Interviewer: What chemical problem does this site on large ribosomal subunit protein uL22 from Neorickettsia pose?

Designer: A binder must cover exposed hydrophobic side chains while accommodating the lysines, glutamines and aspartate around them. All structures and outcomes here come from prediction, not from an assay.

Interviewer: The target is: MRAEYKNMKSSVQKVNLVADMIRGKGVDVARSQLLFLKKALAKPLSKVLMSSVANAQNNFGVDPDNLYVKEVFVGKGMSLKRFAARARGRSASIRKHYSNVSILLGVLDGSKG

The starting helical minibinder is: PSPAELPVAEMIRLYRLAAQFEAEDDPNLDYDDYGRRAIRMARIVLRADFPGDEAKIREGMRLFRERLPRMLREVRREANQ

Folding the sequences together gives this model.
Amino acid sequence: MRAEYKNMKSSVQKVNLVADMIRGKGVDVARSQLLFLKKALAKPLSKVLMSSVANAQNNFGVDPDNLYVKEVFVGKGMSLKRFAARARGRSASIRKHYSNVSILLGVLDGSKG
Amino acid sequence: PSPAELPVAEMIRLYRLAAQFEAEDDPNLDYDDYGRRAIRMARIVLRADFPGDEAKIREGMRLFRERLPRMLREVRREANQ
């Protein structure tokens, strides 16, 4: 019961914040926390969460009310070099960071938990 | 210490980081609105952590409401540097 999103446009630091918020939470609570965050983080992580829920439903027939976020794996993705203009009259390169994210769902034990 | 202490400390830590990220992207962040959203989210988390235990939920909300304003003042001050 898992889904993955490669090269999400966000740093590992920001994605780890979300991972810490949702790890161990029921799917409904995790989704609510994602809606609390800014859209740039919330939208792709919500897609990963809902994909993992859909996989659990399709492959195991599990009611979403019985699902929780068991693990969130965050790894460094690709990095892109960009130039940015500077007020000091010189250009500077910056690196754009991407992250790989996997969500693994578990089933709450004992019927309803 | 109170059983609600650990969840509240964790929420304060995470919501401070989230506020810092929002302030980086929006210099006009409405901290009163952020605080109201954070309070709603904290109640949801505490109800999930302590289902049916209204005493722990109340204590957690009291601790969270006590600490949140100072956290947001610190984030606002840092964002204005």

What do the binder changes A18V and A48W do?

Designer: Ala18 grazes target Leu17, Met21, Phe36 and Leu37, and Ala48 grazes target Val29. Computed binding holds about level, so the start remains the reference, the design each mutant is built on and compared with. Val18 meets target Leu17 and Leu37, and Trp48 hydrogen-bonds to the target's Gly24 backbone, but polar contacts lost elsewhere may offset this.

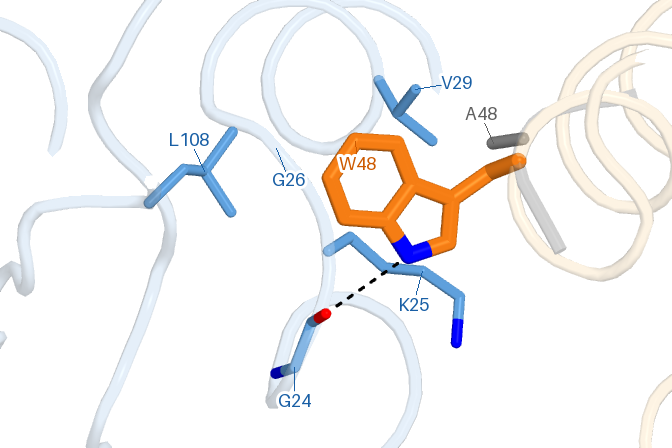
A48W near target Gly24, Lys25, Gly26, Val29 and Leu108, with the old side chain gray, the new orange and the target blue. Each close-up shows one of several predicted models, with close polar atoms joined by dashes; only those that persist from model to model count as bonds in the text.

Interviewer: And A18I alone, at that same lightly touching alanine?

Designer: Computed binding goes down. Ile18 rests on target Leu37, while binder Tyr15 loses its hydrogen bond to target Gln33. The added bulk may disturb its neighbors.

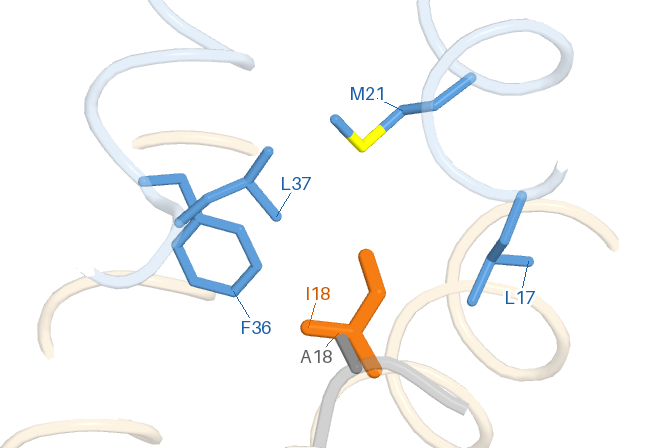
A18I with target Leu17, Met21, Phe36 and Leu37.

Interviewer: What about R13E with Y34F?

Designer: Arg13 forms a salt bridge with target Asp20, and Tyr34 lies against target Phe36. The pair is a predicted loss. Phe34 keeps the packing but Glu13 has no stable partner, making the broken bridge the likelier cause.

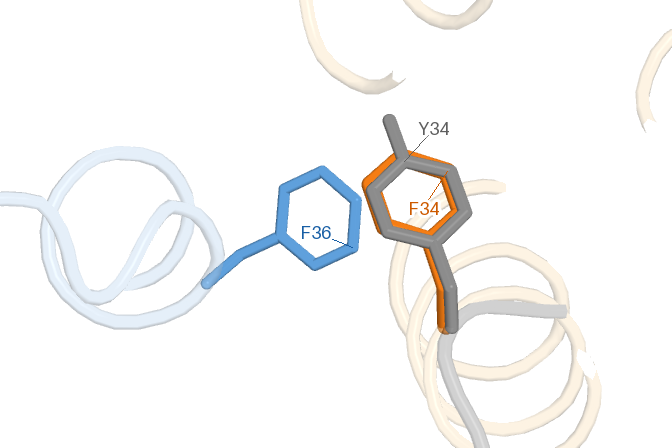
Y34F beside target Phe36.

Interviewer: A48S with D49E?

Designer: In the second helix, Ala48 and Asp49 brush target Val29 and Lys25, respectively. Computed binding goes up, and this mutant becomes the reference. The new residues touch just as lightly, so contacts do not explain the gain.

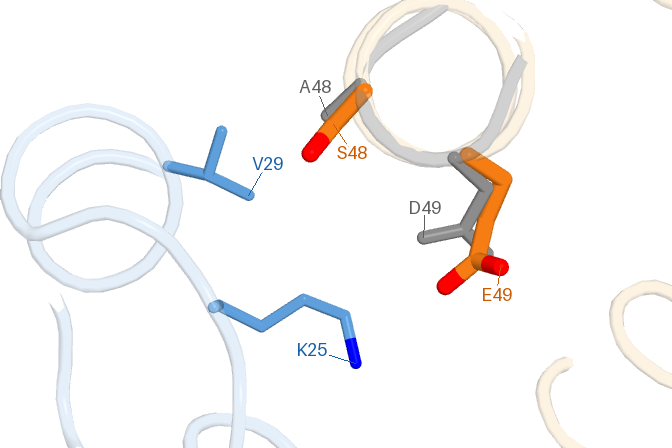
D49E and A48S with target Lys25 and Val29.

Interviewer: How do R37Q and M41K fare?

Designer: Arg37 lies against target Phe36 and hydrogen-bonds to its backbone, while Met41 covers target Ser32, Gln33 and Phe36. The predicted loss is large. Gln37 disengages, Lys41 bonds to the target's Leu35 backbone, and the binder shifts. Either change could be responsible.

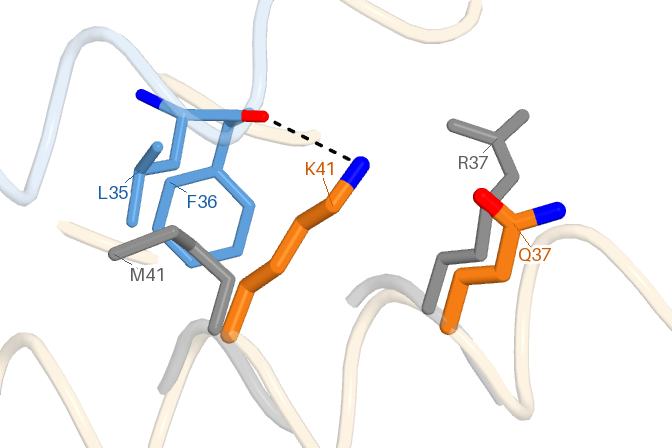
M41K and R37Q near target Leu35 and Phe36, with the old binder overlaid on the new pose.

Interviewer: And V45I?

Designer: Val45 skims target Lys25 and Gln33. The change is computed to be roughly neutral and is not kept. Ile45 sits more snugly against both, apparently to little benefit.

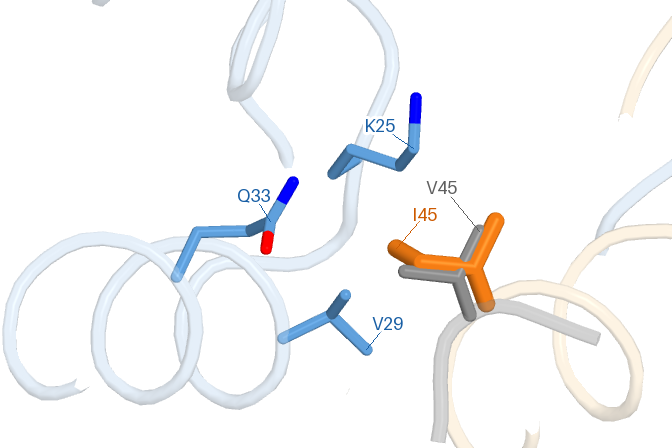
V45I with target Lys25, Val29 and Gln33.

Interviewer: What of R37E with M41W?

Designer: Both original residues hold target Phe36, and replacing them is computed to be strongly unfavorable. No reliable binding arrangement emerges, so charge reversal and crowding are only possible explanations.

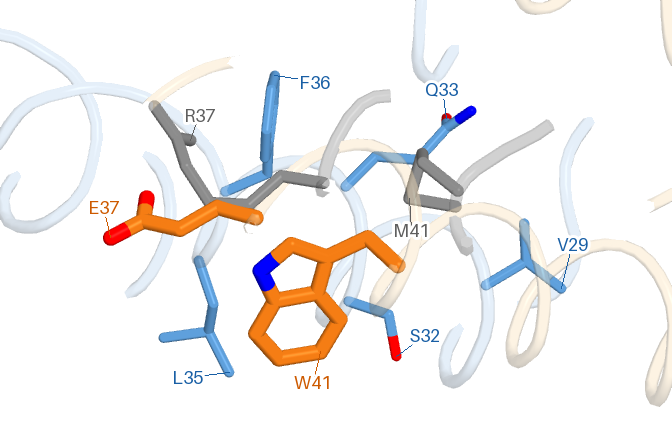
M41W and R37E with target Val29, Ser32, Gln33, Leu35 and Phe36.

Interviewer: A9R with L68V?

Designer: Neither Ala9 in the first helix nor Leu68 in the third consistently touches the target. Together the changes give a predicted gain and enter the reference. Neither new residue makes a lasting contact, so the effect may be indirect.

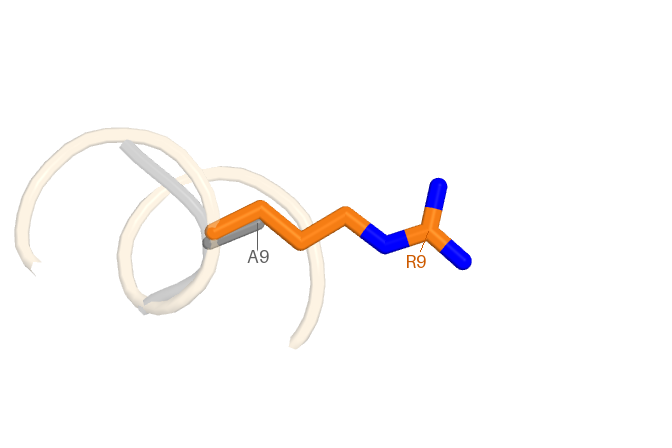
A9R, with no target residue close enough to draw.

Interviewer: What happens with R37W and V45E?

Designer: Arg37 grips target Phe36, while Val45 lightly meets target Lys25 and Gln33. Computed binding drops sharply, and the binder cannot be placed with confidence. Losing arginine's hydrogen bond may contribute, though the pair does not isolate it.

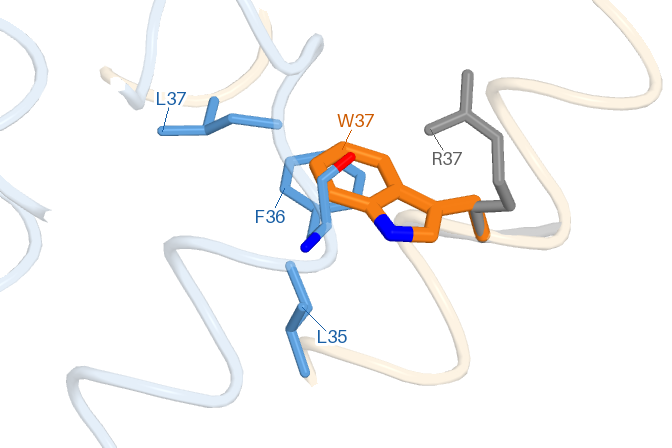
R37W near target Leu35, Phe36 and Leu37, with the mutant overlaid on the earlier pose.

Interviewer: And R13Q with R37K?

Designer: These arginines engage target Asp20 and Phe36, respectively. Exchanging them is expected to hurt badly. Gln13 loses the bridge, and Lys37 touches Phe36 without the backbone bond. It also sits near target Lys38, which may repel it.

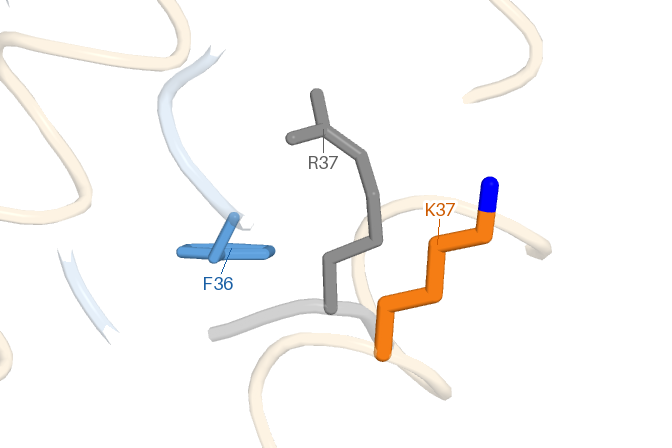
R37K beside target Phe36.

Interviewer: A18L with R43Y?

Designer: Ala18 grazes target Leu17, Met21 and Leu37, while Arg43 has no regular target partner. This is a large predicted loss. Leu18 meets target Leu37 and Tyr43 stays unengaged, but binder Arg13 and Tyr15 lose their polar bonds. As with isoleucine, position 18 may lack room.

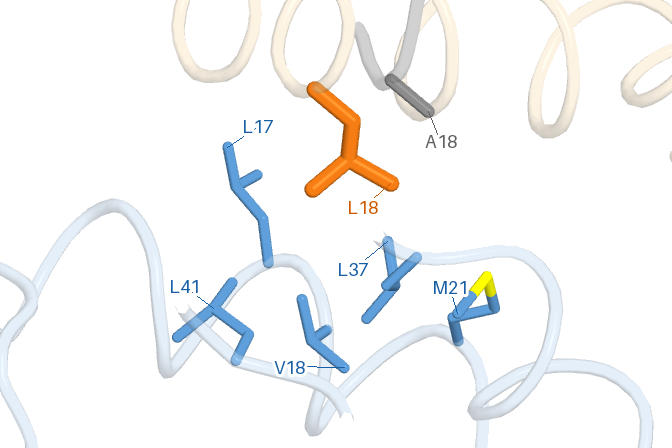
A18L among target Leu17, Val18, Met21, Leu37 and Leu41.

Interviewer: What does L29F do?

Designer: Leu29 sits in a binder loop without persistent target contact. The change is computed to be favorable and joins the reference. Phe29 makes no such contact either, leaving the gain unexplained by the interface.

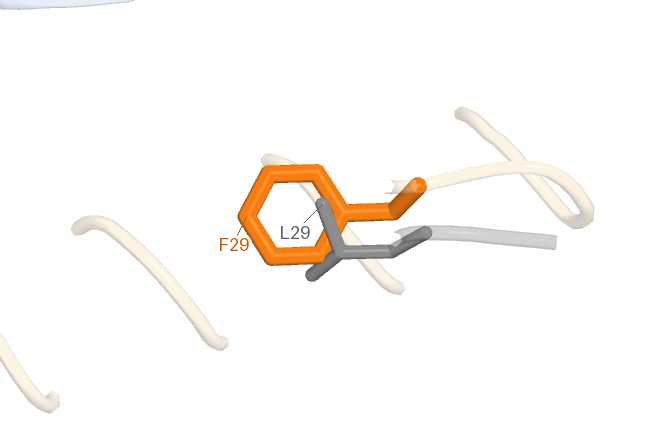
L29F, with no target residue within drawing range.

Interviewer: V45M with E49Q?

Designer: Val45 now rests on target Gln33, and Glu49 brushes target Lys25. Computed binding goes down. Met45 packs against Lys25 instead, and Gln49 loses touch. Either the altered packing or the missing negative charge could matter.

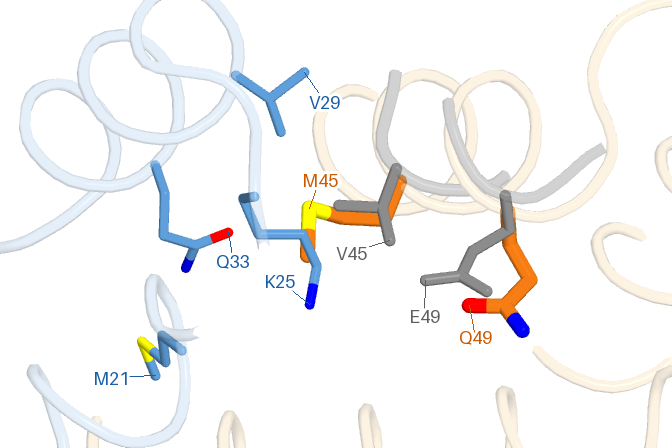
V45M and E49Q with target Met21, Lys25, Val29 and Gln33.

Interviewer: What about R37K by itself?

Designer: Arg37 supplies both packing and a backbone hydrogen bond at target Phe36. The predicted loss is large. Lys37 retains the charge and packing but not the bond, and salt bridges to target Asp20 and Lys38 disappear. Arginine's longer reach and flat guanidinium group probably help position the binder.

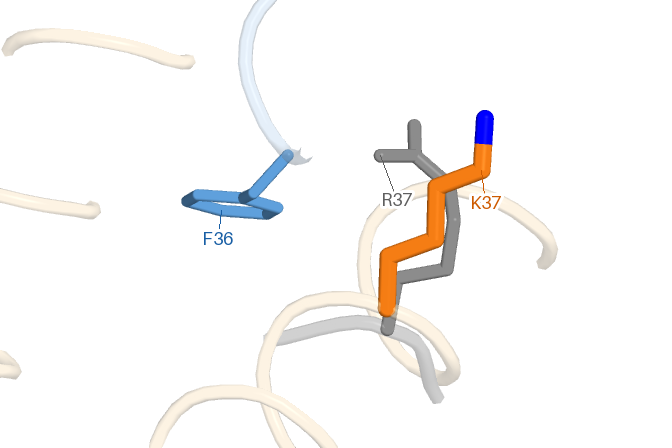
R37K with target Phe36.

Interviewer: F21Y with R37Y?

Designer: Phe21 spans target Gln13, Lys14, Leu17 and Leu41, while Arg37 holds target Phe36. Computed binding falls steeply, with no trustworthy placement. Removing Arg37 may suffice, so Tyr21 cannot be judged separately.

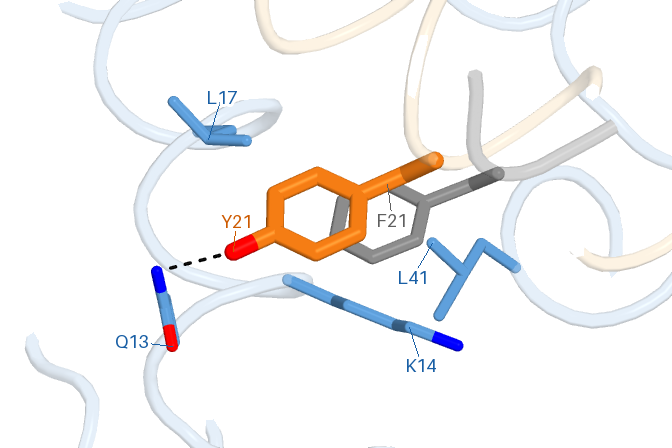
F21Y with target Gln13, Lys14, Leu17 and Leu41.

Interviewer: And R13N?

Designer: Arg13 pairs with target Asp20. This change is expected to hurt greatly. Asn13 finds no stable partner, and binder Asp25 loses its bridge to target Lys38. Like glutamate and glutamine, asparagine presumably lacks the reach and positive charge that suit Asp20.

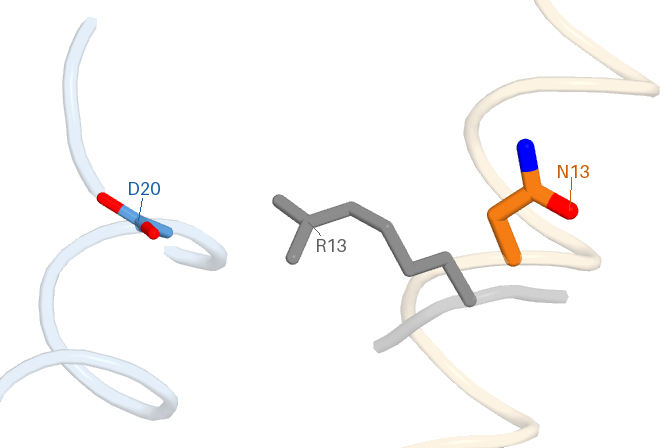
R13N beside target Asp20.

Interviewer: Y15L with Y34M?

Designer: Both tyrosines lie against target Phe36, and Tyr15 also touches target Met21 and hydrogen-bonds to Gln33. The pair is computed to be very unfavorable, and its binding geometry is uncertain. Aromatic packing may matter, but neither change is isolated.

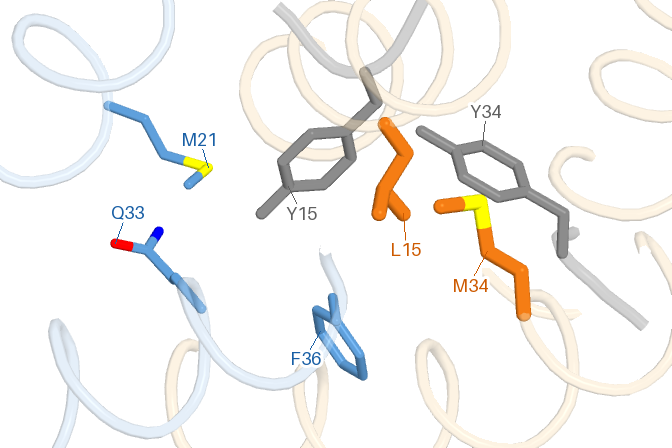
Y15L and Y34M with target Met21, Gln33 and Phe36.

Interviewer: What does E49D do?

Designer: Glu49 only skims target Lys25. Computed binding is essentially unchanged, so the reference keeps glutamate. Asp49 forms a salt bridge with Lys25, while binder Tyr15 loses its hydrogen bond. Either acid seems acceptable, hinting that A48S drives the earlier paired gain, though the background now differs.

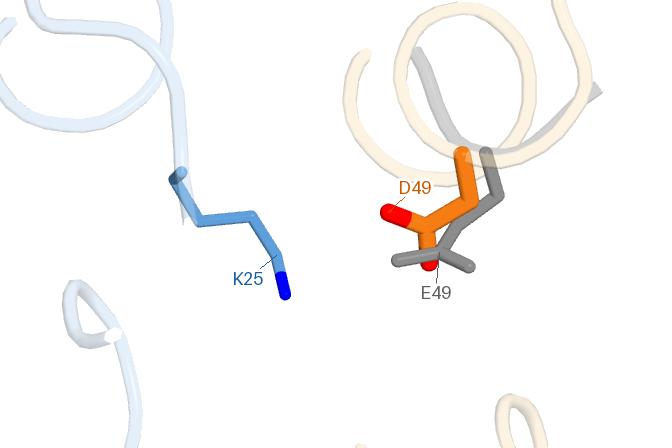
E49D beside target Lys25.

Interviewer: Which design comes out best overall?

Designer: The one carrying A9R, L29F, A48S, D49E and L68V. Its predicted binding is far better than the start's and its interface is confidently modelled, although none of these changes supplies a firm target contact.

Its sequence is: PSPAELPVREMIRLYRLAAQFEAEDDPNFDYDDYGRRAIRMARIVLRSEFPGDEAKIREGMRLFRERVPRMLREVRREANQ

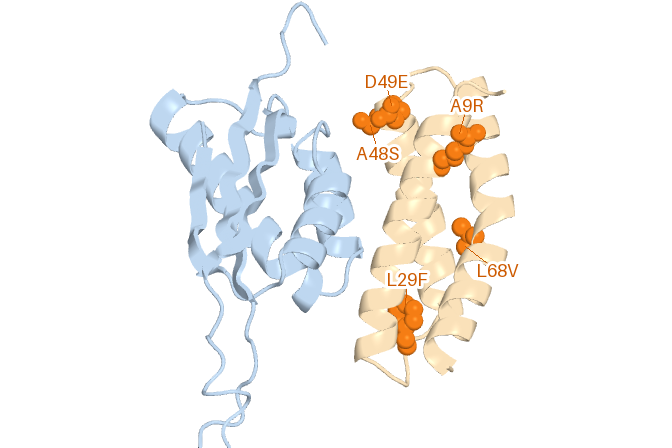
The final complex, with the target pale blue, the binder pale orange and side chains that differ from the start as orange spheres.

Interviewer: So what does this target want from a binder?

Designer: The predictions most clearly favor two binder arginines: Arg13 for target Asp20, and Arg37 for target Phe36 and its backbone. Binder Tyr15, Tyr34, Ala38 and Met41 also surround Phe36, while binder Leu14, Leu17 and Phe21 cover the patch around target Leu17, and binder Glu22 and Asp25 meet target Lys38. Keeping those hydrophobic and acidic side chains looks sensible, though the support comes only from modelled contacts or paired changes.

The predictions also favor a small residue at binder position 18. They argue against leucine or isoleucine there, against replacing both tyrosines with nonaromatic residues, and against substituting even lysine for Arg37. Extra packing at the rim brings no clear computed benefit, while the predicted gains come from outside the central contacts and leave them in place.